A glutamate projects from a helix of the target, 7,8-dihydroneopterin aldolase from Alteromonadaceae, toward the light chain of a designed antibody Fv. All structures and binding outcomes here are computed predictions, not laboratory measurements.

Target: MQQIFIEGLSVPTLIGVYDWERTQQTILIMDLLIDADLTQAMTSDDVNHTIDYAAVAECVKEIGAATSFELLEALSKAIVDALCARFPVQKLVLKIEKPGILPDAQKVGIQITHEVRA

Starting design: VH: QVQLVQSGAEVKKPGASVKVSCKASGYTFTKFYLNWMRQAPGQGLEWMGWINPEDGETTYADKFQGRVTFTLDTSISTAYMELSRLRSDDTAVYYCARAKTAFAKGLVEYWGQGTLVTVSS VL: DVVMTQSPLSLPVTLGQPASISCRSSQSLVSKFGLTYLHWYLQKPGQSPQLLIYLALYRHSGVPDRFSGSGSGTDFTLKISRVEAEDVGVYYCMQDFKEPPTFGQGTKLEIK

Here is the predicted structure of the unmutated complex.
């Protein structure tokens, strides 16, 4: 079991319940940790045997651009579902940070862990 | 609250032009594409084109190319659709509609109330 | 242009019963990254269209969970698990993956 990660991915999206949030995009910061069996890629050196992290990042950004959820939980589910449908994910940890919501905190957000059952 | 308010119904003769306005409120006007659609009586929806209010770039459906013009007045958050050389089959309800997200073009969420344009000889 | 074909064009339904509307596109609506640019609208009598389902799958804010969308590629379905009186109107599928955006012909749902 190997892991691919993407840290600090900027994802513009319409997100939140407040009126001002519905009129403009917010840039969310996302970290992804993806468990997958990459054993074949480790010996073949073939991009078709691994997870293309650039494609993962673009999929996530496309979801953000195309949706306007109110809750981070709903956005996270849409992302998890899309990545699991497109990539050979065995486990995904997705952390989403929303800036500027709580004045005495540097950041707030959610973290979702999703495991694909065999 | 996002709103799109269109100008009132119009009656025109064949060969004339019509200009429909669409006043936007409740959002940053320059950040979202506006689409124009029409619907002839008893018929389905037909896409006429869109305008990017950030730079004024337009795309028109081939059917309307050369007869339709989209313009903006950003100072009053208003879009305009002008259709020239009207024919009786241009009788329809005309809608403006705003894209759902800042990156969407044709995926519209908010619709104006519609403007009936009647072209009668 | 991408042709969108709906069936049925007329759908009489008994209150409380399920309904299903099909939409077929002449080309795939799936992006390189797996998103499907197929959307469903409802136009209630005398009203402007309203968004129900976007990207084939996602309910728009405020849409009841009895509405669901499915499909990928070229074949799509809108389902209503239990039809209510306020569901009357004309349903349109629409794609905005390829220019120009195009609509299906509409499916008129009515209570029999």
């Amino acid at each position: 079991m190997q892991q691919i990660f993407i840290e600090g991915l900027s994802v513009p999206t319409l997100i939140g319940v407040y009126d001002w949030e519905r009129t403009q995009q917010t840039i969310l910061i996302m970290d992804l940790l993806i468990d997958a069996d990459l054993t074949q890629a480790m010996t073949s050196d073939d991009v078709n045997h691994t997870i293309d992290y650039a494609a993962v990042a673009e999929c996530v950004k496309e979801i953000g651009a195309a949706t306007s959820f109110e809750l981070l939980e709903a956005l996270s589910k849409a992302i998890v579902d899309a990545l699991c449908a497109r990539f050979p994910v065995q486990k995904l940890v997705l952390k989403i940070e929303k800036p500027g919501i709580l004045p005495d905190a540097q950041k707030v957000g959610i973290q979702i862990t999703h495991e694909v059952r065999a | 609250q996002v709103q799109l308010v269109q100008s009132g119904a119009e009656v025109k003769k064949p060969g004339a032009s019509v200009k429909v306005s669409c006043k936007a409120s409740g959002y940053t006007f320059t950040k979202f594409y506006l689409n124009w659609m029409r619907q002839a009586p008893g018929q389905g929806l037909e896409w006429m084109g869109w305008i990017n209010p950030e730079d004024g770039e337009t795309t028109y459906a081939d059917k309307f190319q050369g007869r339709v013009t989209f313009t903006l007045d950003t100072s009053i958050s208003t879009a305009y659709m002008e259709l020239s050389r009207l024919r009786s089959d241009d009788t329809a309800v005309y809608y403006c509609a705003r894209a759902k997200t800042a990156f969407a073009k044709g995926l519209v969420e908010y619709w104006g109330q519609g403007t009936l344009v009647t072209v009668s000889s | 242009d991408v042709v969108m074909t709906q069936s049925p064009l007329s759908l009489p339904v008994t209150l409380g019963q399920p309904a299903s509307i099909s939409c077929r596109s002449s080309q795939s609506l799936v992006s390189k990254f797996g998103l499907t640019y197929l959307h469903w609208y409802l136009q209630k009598p005398g009203q402007s269209p309203q968004l129900l389902i976007y990207l084939a799958l996602y309910r728009h804010s405020g849409v009841p969970d009895r509405f669901s969308g499915s499909g990928s590629g070229t074949d799509f379905t809108l389902k209503i698990s239990r039809v209510e009186a306020e569901d009357v109107g004309v349903y349109y599928c629409m794609q905005d993956f390829k220019e120009p955006p195009t609509f299906g012909q509409g499916t008129k749902l009515e209570i029999k």

Numbering runs sequentially along each chain, not by an antibody scheme. The glutamate, target E62, meets CDR-L1, while CDR-H3 lies across the end of the helix and the loop beyond it. Each mutant is built on and compared with the working design, the best so far.

## Mutant 1

Heavy K100→R + heavy F103→I is predicted to be strongly deleterious. The lysine hydrogen-bonds to target S68, and the phenylalanine rests against target Q25 and A65. Arginine's broader tip or isoleucine's shorter, branched shape may fit badly, but the mutant has no reliable pose to inspect.

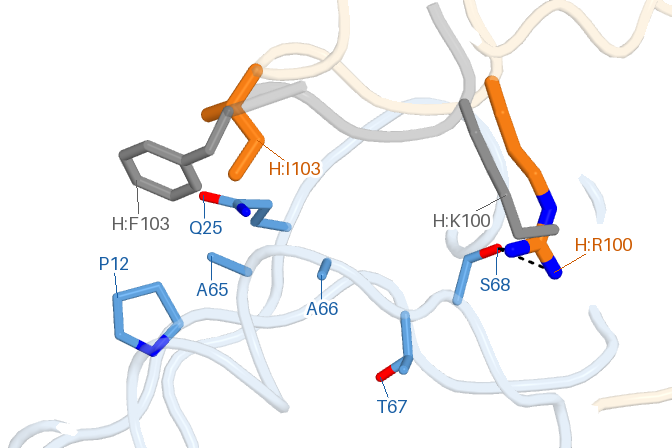
Heavy K100→R + heavy F103→I, with old side chains gray, new ones orange, and target residues, including Q25, A65 and S68, blue. Throughout, dashed lines are the polar contacts of just the one model drawn; the discussion ignores those that don't recur across predictions.

## Mutant 2

Heavy T28→D + light S31→D gives a poorer predicted binder. Heavy T28 only grazes target T23, whereas light S31 hydrogen-bonds to target E62. Aspartate there would exchange a donor for a like charge, so repulsion is plausible, though the pose is uncertain and neither replacement is tested alone.

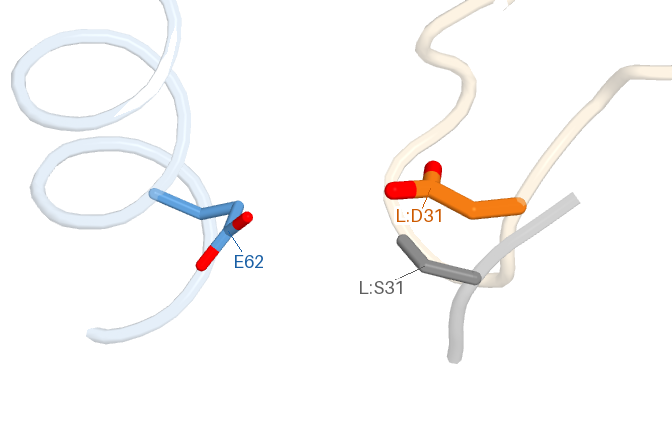
Light S31→D beside target E62.

## Mutant 3

By the score, light Y54→N + light Y58→L is far inferior. Light Y54, a framework residue, lies against target T67, and light Y58 against target F69 and A78. The mutant cannot be placed confidently, perhaps because smaller side chains cannot cover the surface these rings do.

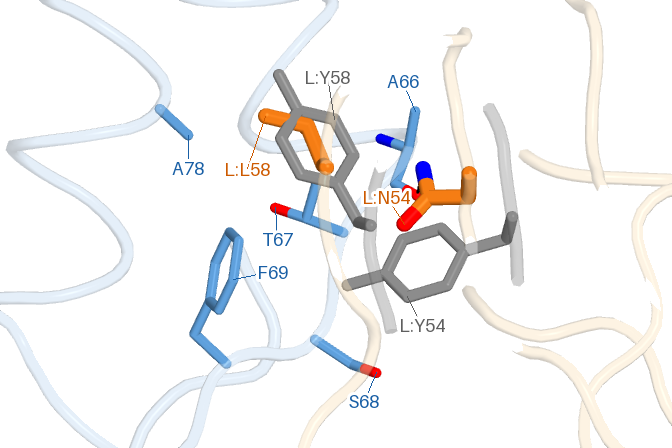
Light Y54→N + light Y58→L near target T67, F69 and A78.

## Mutant 4

Light K32→R + light L35→W is predicted to diminish binding sharply. Light K32 bonds to target R86 through its backbone, which arginine could also do. Light L35 nestles against target E62 and I63, where tryptophan may be too bulky, but no dependable structure confirms a clash.

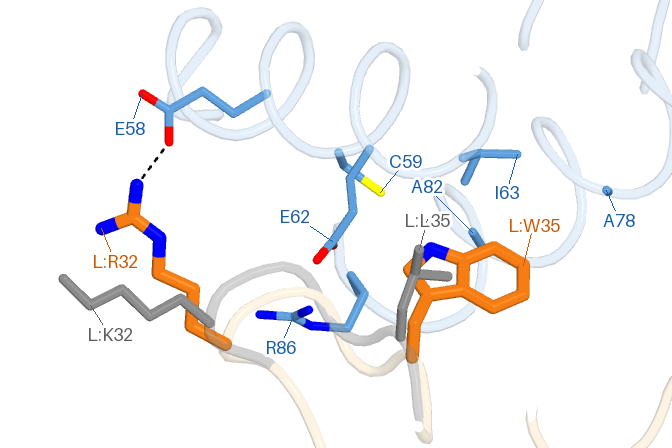
Light K32→R + light L35→W near target E62, I63 and R86.

## Mutant 5

Light L55→H makes a much poorer predicted binder. The CDR-L2 leucine touches target A66, and with histidine no convincing pose emerges. Alanine's methyl group probably suits a nonpolar partner better than a polar ring that is costly to remove from water.

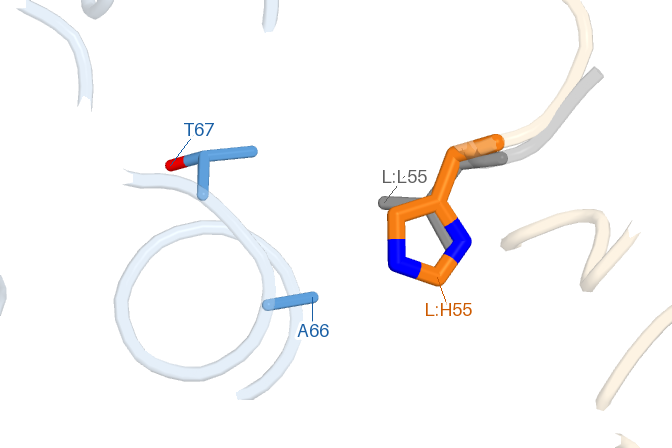
Light L55→H beside target A66 and T67.

## Mutant 6

Heavy A102→P is predicted to be beneficial and enters the working design. Alanine scarcely reaches target Q25, while proline packs against it. The ring adds contact surface and, by restricting backbone rotation, may also steady CDR-H3.

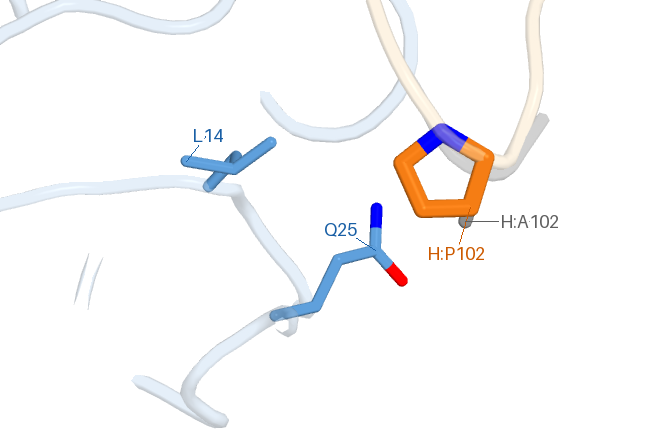
Heavy A102→P near target L14 and Q25.

## Mutant 7

Heavy P102→G is inferior by the score, so proline stays. Contact with target Q25 fades, although heavy F103 now reaches target P12 and light F33 reaches target A55. Proline outranks both alanine and glycine, suggesting that this position rewards some bulk, rigidity or both.

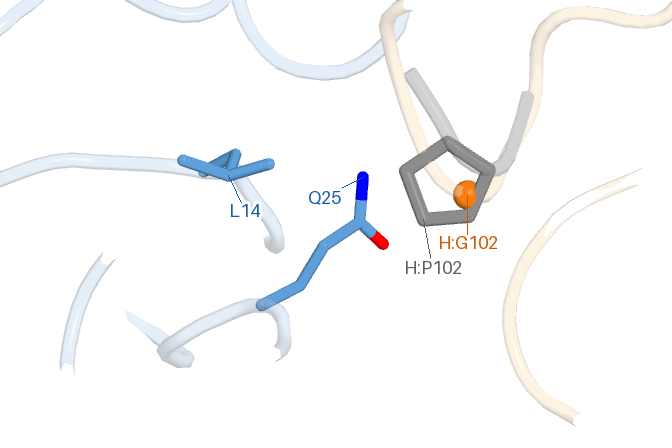
Heavy P102→G near target L14 and Q25.

## Mutant 8

Heavy F32→S + light G34→A is predicted to be highly deleterious. Serine removes the ring that covers target L14. Light G34 only brushes target E62 and R86, but glycine may permit a loop shape that alanine strains. Without a trustworthy pose, either explanation remains open.

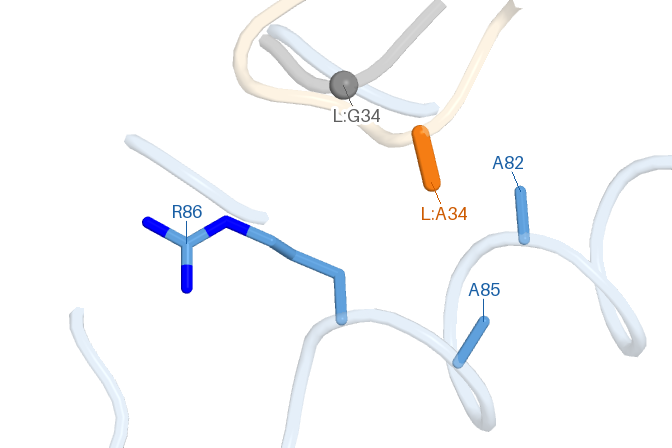
Light G34→A near target A82, A85 and R86.

## Mutant 9

With light L35→P, the design is a far poorer predicted binder. Leucine's fit against target E62 and I63 gives way to an unresolved complex. Proline is shorter and lacks a backbone NH, so it may both lose packing and distort CDR-L1.

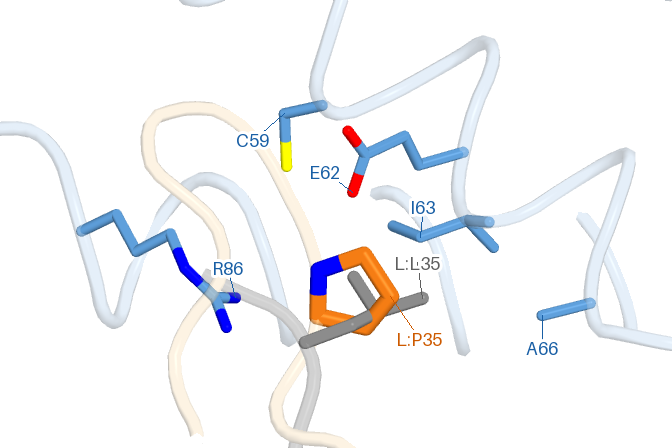
Light L35→P near target E62 and I63.

## Mutant 10

Heavy T101→L is predicted to diminish binding. Threonine hydrogen-bonds to the backbone of target A65 and touches target T67. Leucine spreads over target A66, T67 and S68 but forfeits that bond, and heavy F103 loses contact with target A65. Helix ends expose backbone carbonyls, which may explain why a hydroxyl serves better than extra nonpolar surface.

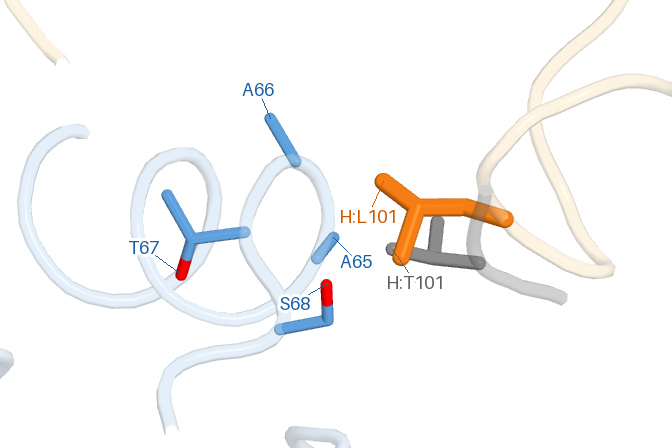
Heavy T101→L beside target A65 through S68.

## Mutant 11

Light K32→S is predicted to be neutral, and the working design keeps lysine. Both residues hydrogen-bond to target R86 through their backbone, so the side chain appears to contribute little.

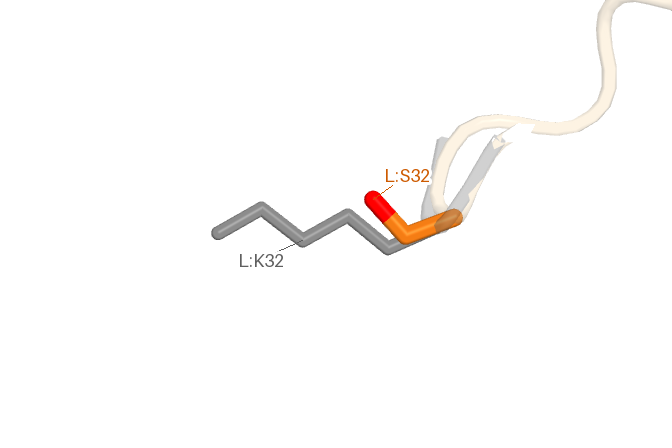
Light K32→S, with no target residue close enough to be drawn.

## Mutant 12

Light Y37→F yields a poorer predicted binder. Tyrosine both hydrogen-bonds to target E62 and presses against it, while phenylalanine makes only glancing contact. Since the residues differ by just a hydroxyl, donation to the carboxylate is the likely advantage.

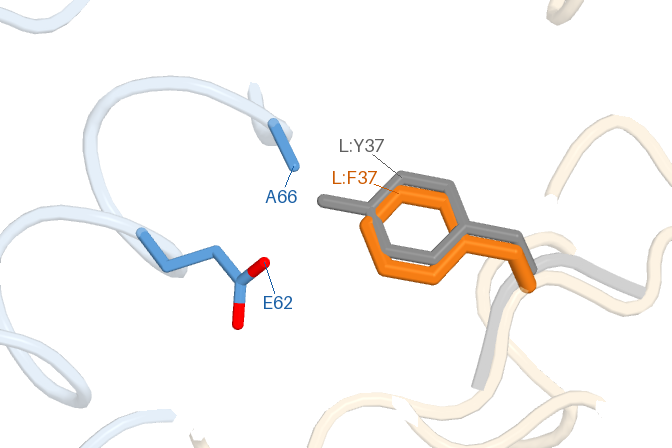
Light Y37→F near target E62 and A66.

## Mutant 13

Heavy A104→T is predicted to boost binding and is carried forward. Alanine has no persistent target contact, whereas threonine reaches target A66, and heavy K100 regains packing against target S68. The larger, branched side chain probably fills a gap between CDR-H3 and the helix.

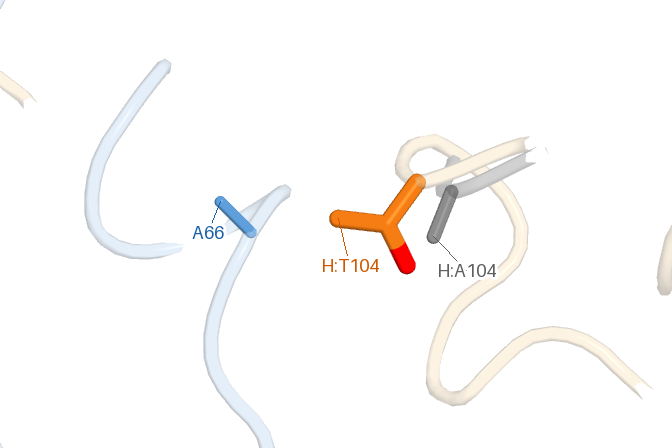
Heavy A104→T beside target A66.

## Mutant 14

Light F33→L + light G34→R is far inferior by the score. The phenylalanine lies across target E58, C59 and E62, and the glycine skims target R86. Leucine may cover the helix less well, or arginine may crowd the loop and repel target R86. The pose is too uncertain to decide.

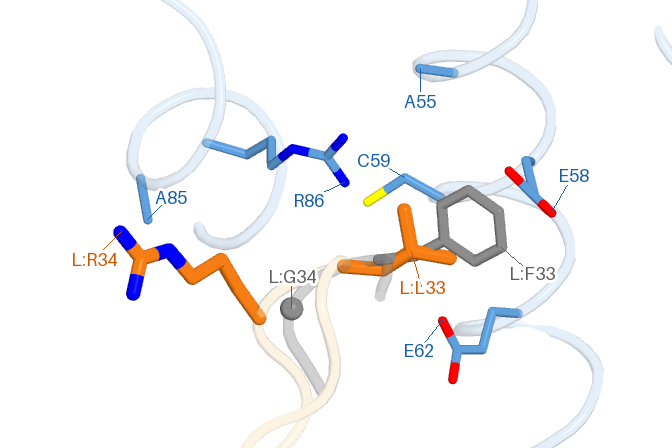
Light F33→L + light G34→R near target E58, C59, E62 and R86.

## Mutant 15

Heavy Y27→G + light F33→W is superior by the score, and both replacements join the working design. Tryptophan keeps phenylalanine's helix contacts and backbone bond to target R86 while extending to target A55. Heavy position 27 only grazes target T23 before and after, but heavy T28 now settles against that residue. The larger ring, an adjustment of CDR-H1 or both could be responsible.

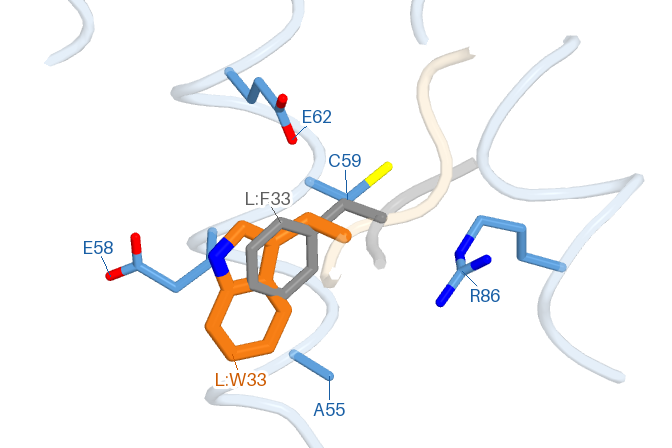
Light F33→W near target A55, E58, C59 and E62.

## Mutant 16

Heavy K31→D + light W33→F is predicted to be deleterious. The shorter aspartate loses lysine's packing against target Q24, and phenylalanine gives up target A55. This fits a preference for tryptophan, but the accompanying heavy replacement prevents a clean test.

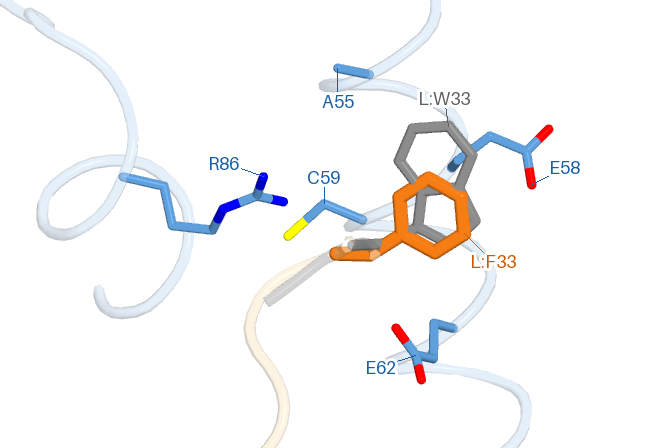
Light W33→F near target A55, E58, C59 and E62.

## Mutant 17

Light W33→S + light Y54→N is predicted to diminish binding greatly. Serine gains a hydrogen bond to target E62 but loses target A55, E58 and R86, while asparagine lets go of target T67. Heavy K100 also stops packing against target S68, as does heavy F103 against target E62 and A66. The new bond apparently cannot offset such widespread loosening.

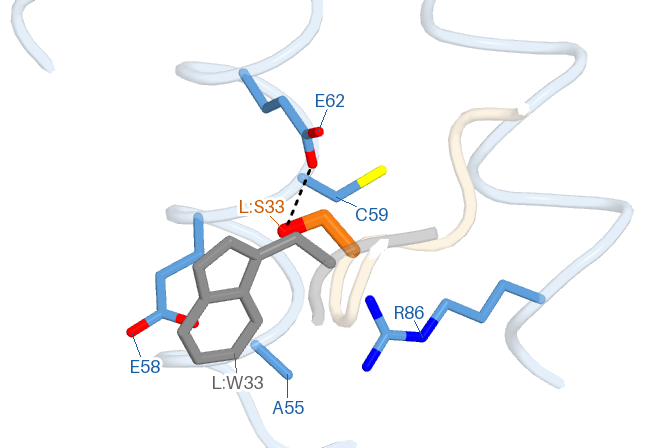
Light W33→S near target A55, E58, C59 and E62.

## The overall best design

Mutant 15 is the best design, carrying heavy Y27→G + heavy A102→P + heavy A104→T + light F33→W. It is a far better predicted binder than the start, with a confidently modelled interface.

Final design: VH: QVQLVQSGAEVKKPGASVKVSCKASGGTFTKFYLNWMRQAPGQGLEWMGWINPEDGETTYADKFQGRVTFTLDTSISTAYMELSRLRSDDTAVYYCARAKTPFTKGLVEYWGQGTLVTVSS VL: DVVMTQSPLSLPVTLGQPASISCRSSQSLVSKWGLTYLHWYLQKPGQSPQLLIYLALYRHSGVPDRFSGSGSGTDFTLKISRVEAEDVGVYYCMQDFKEPPTFGQGTKLEIK

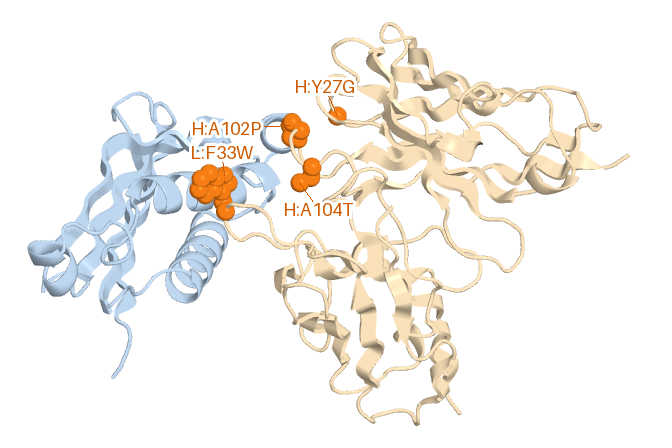
The final complex, with the target pale blue, the binder pale orange and side chains that differ from the start as orange spheres.

## What this target wants

Around target E62, the predictions favor hydroxyl donors at light S31 and Y37, flanked by leucine at light 35 and a broad aromatic at light 33. Target A66 suits nonpolar contact from light L55 and the modest bulk of heavy T104. Elsewhere in CDR-H3, the predictions favor heavy T101 bonding to the target backbone and heavy P102 against target Q25.

Heavy K100 and the rings of heavy F32, heavy F103, light Y54 and light Y58 also look worth keeping, although these, like light 31 and 33, are changed only in pairs. Light 32 accepts either lysine or serine.

The predictions argue against removing donors or adding negative charge near target E62, shrinking the aromatic contacts along the helix, and placing histidine at light 55 or proline at light 35. More tentatively, they favor keeping glycine at light 34 and avoiding extra bulk at light 35.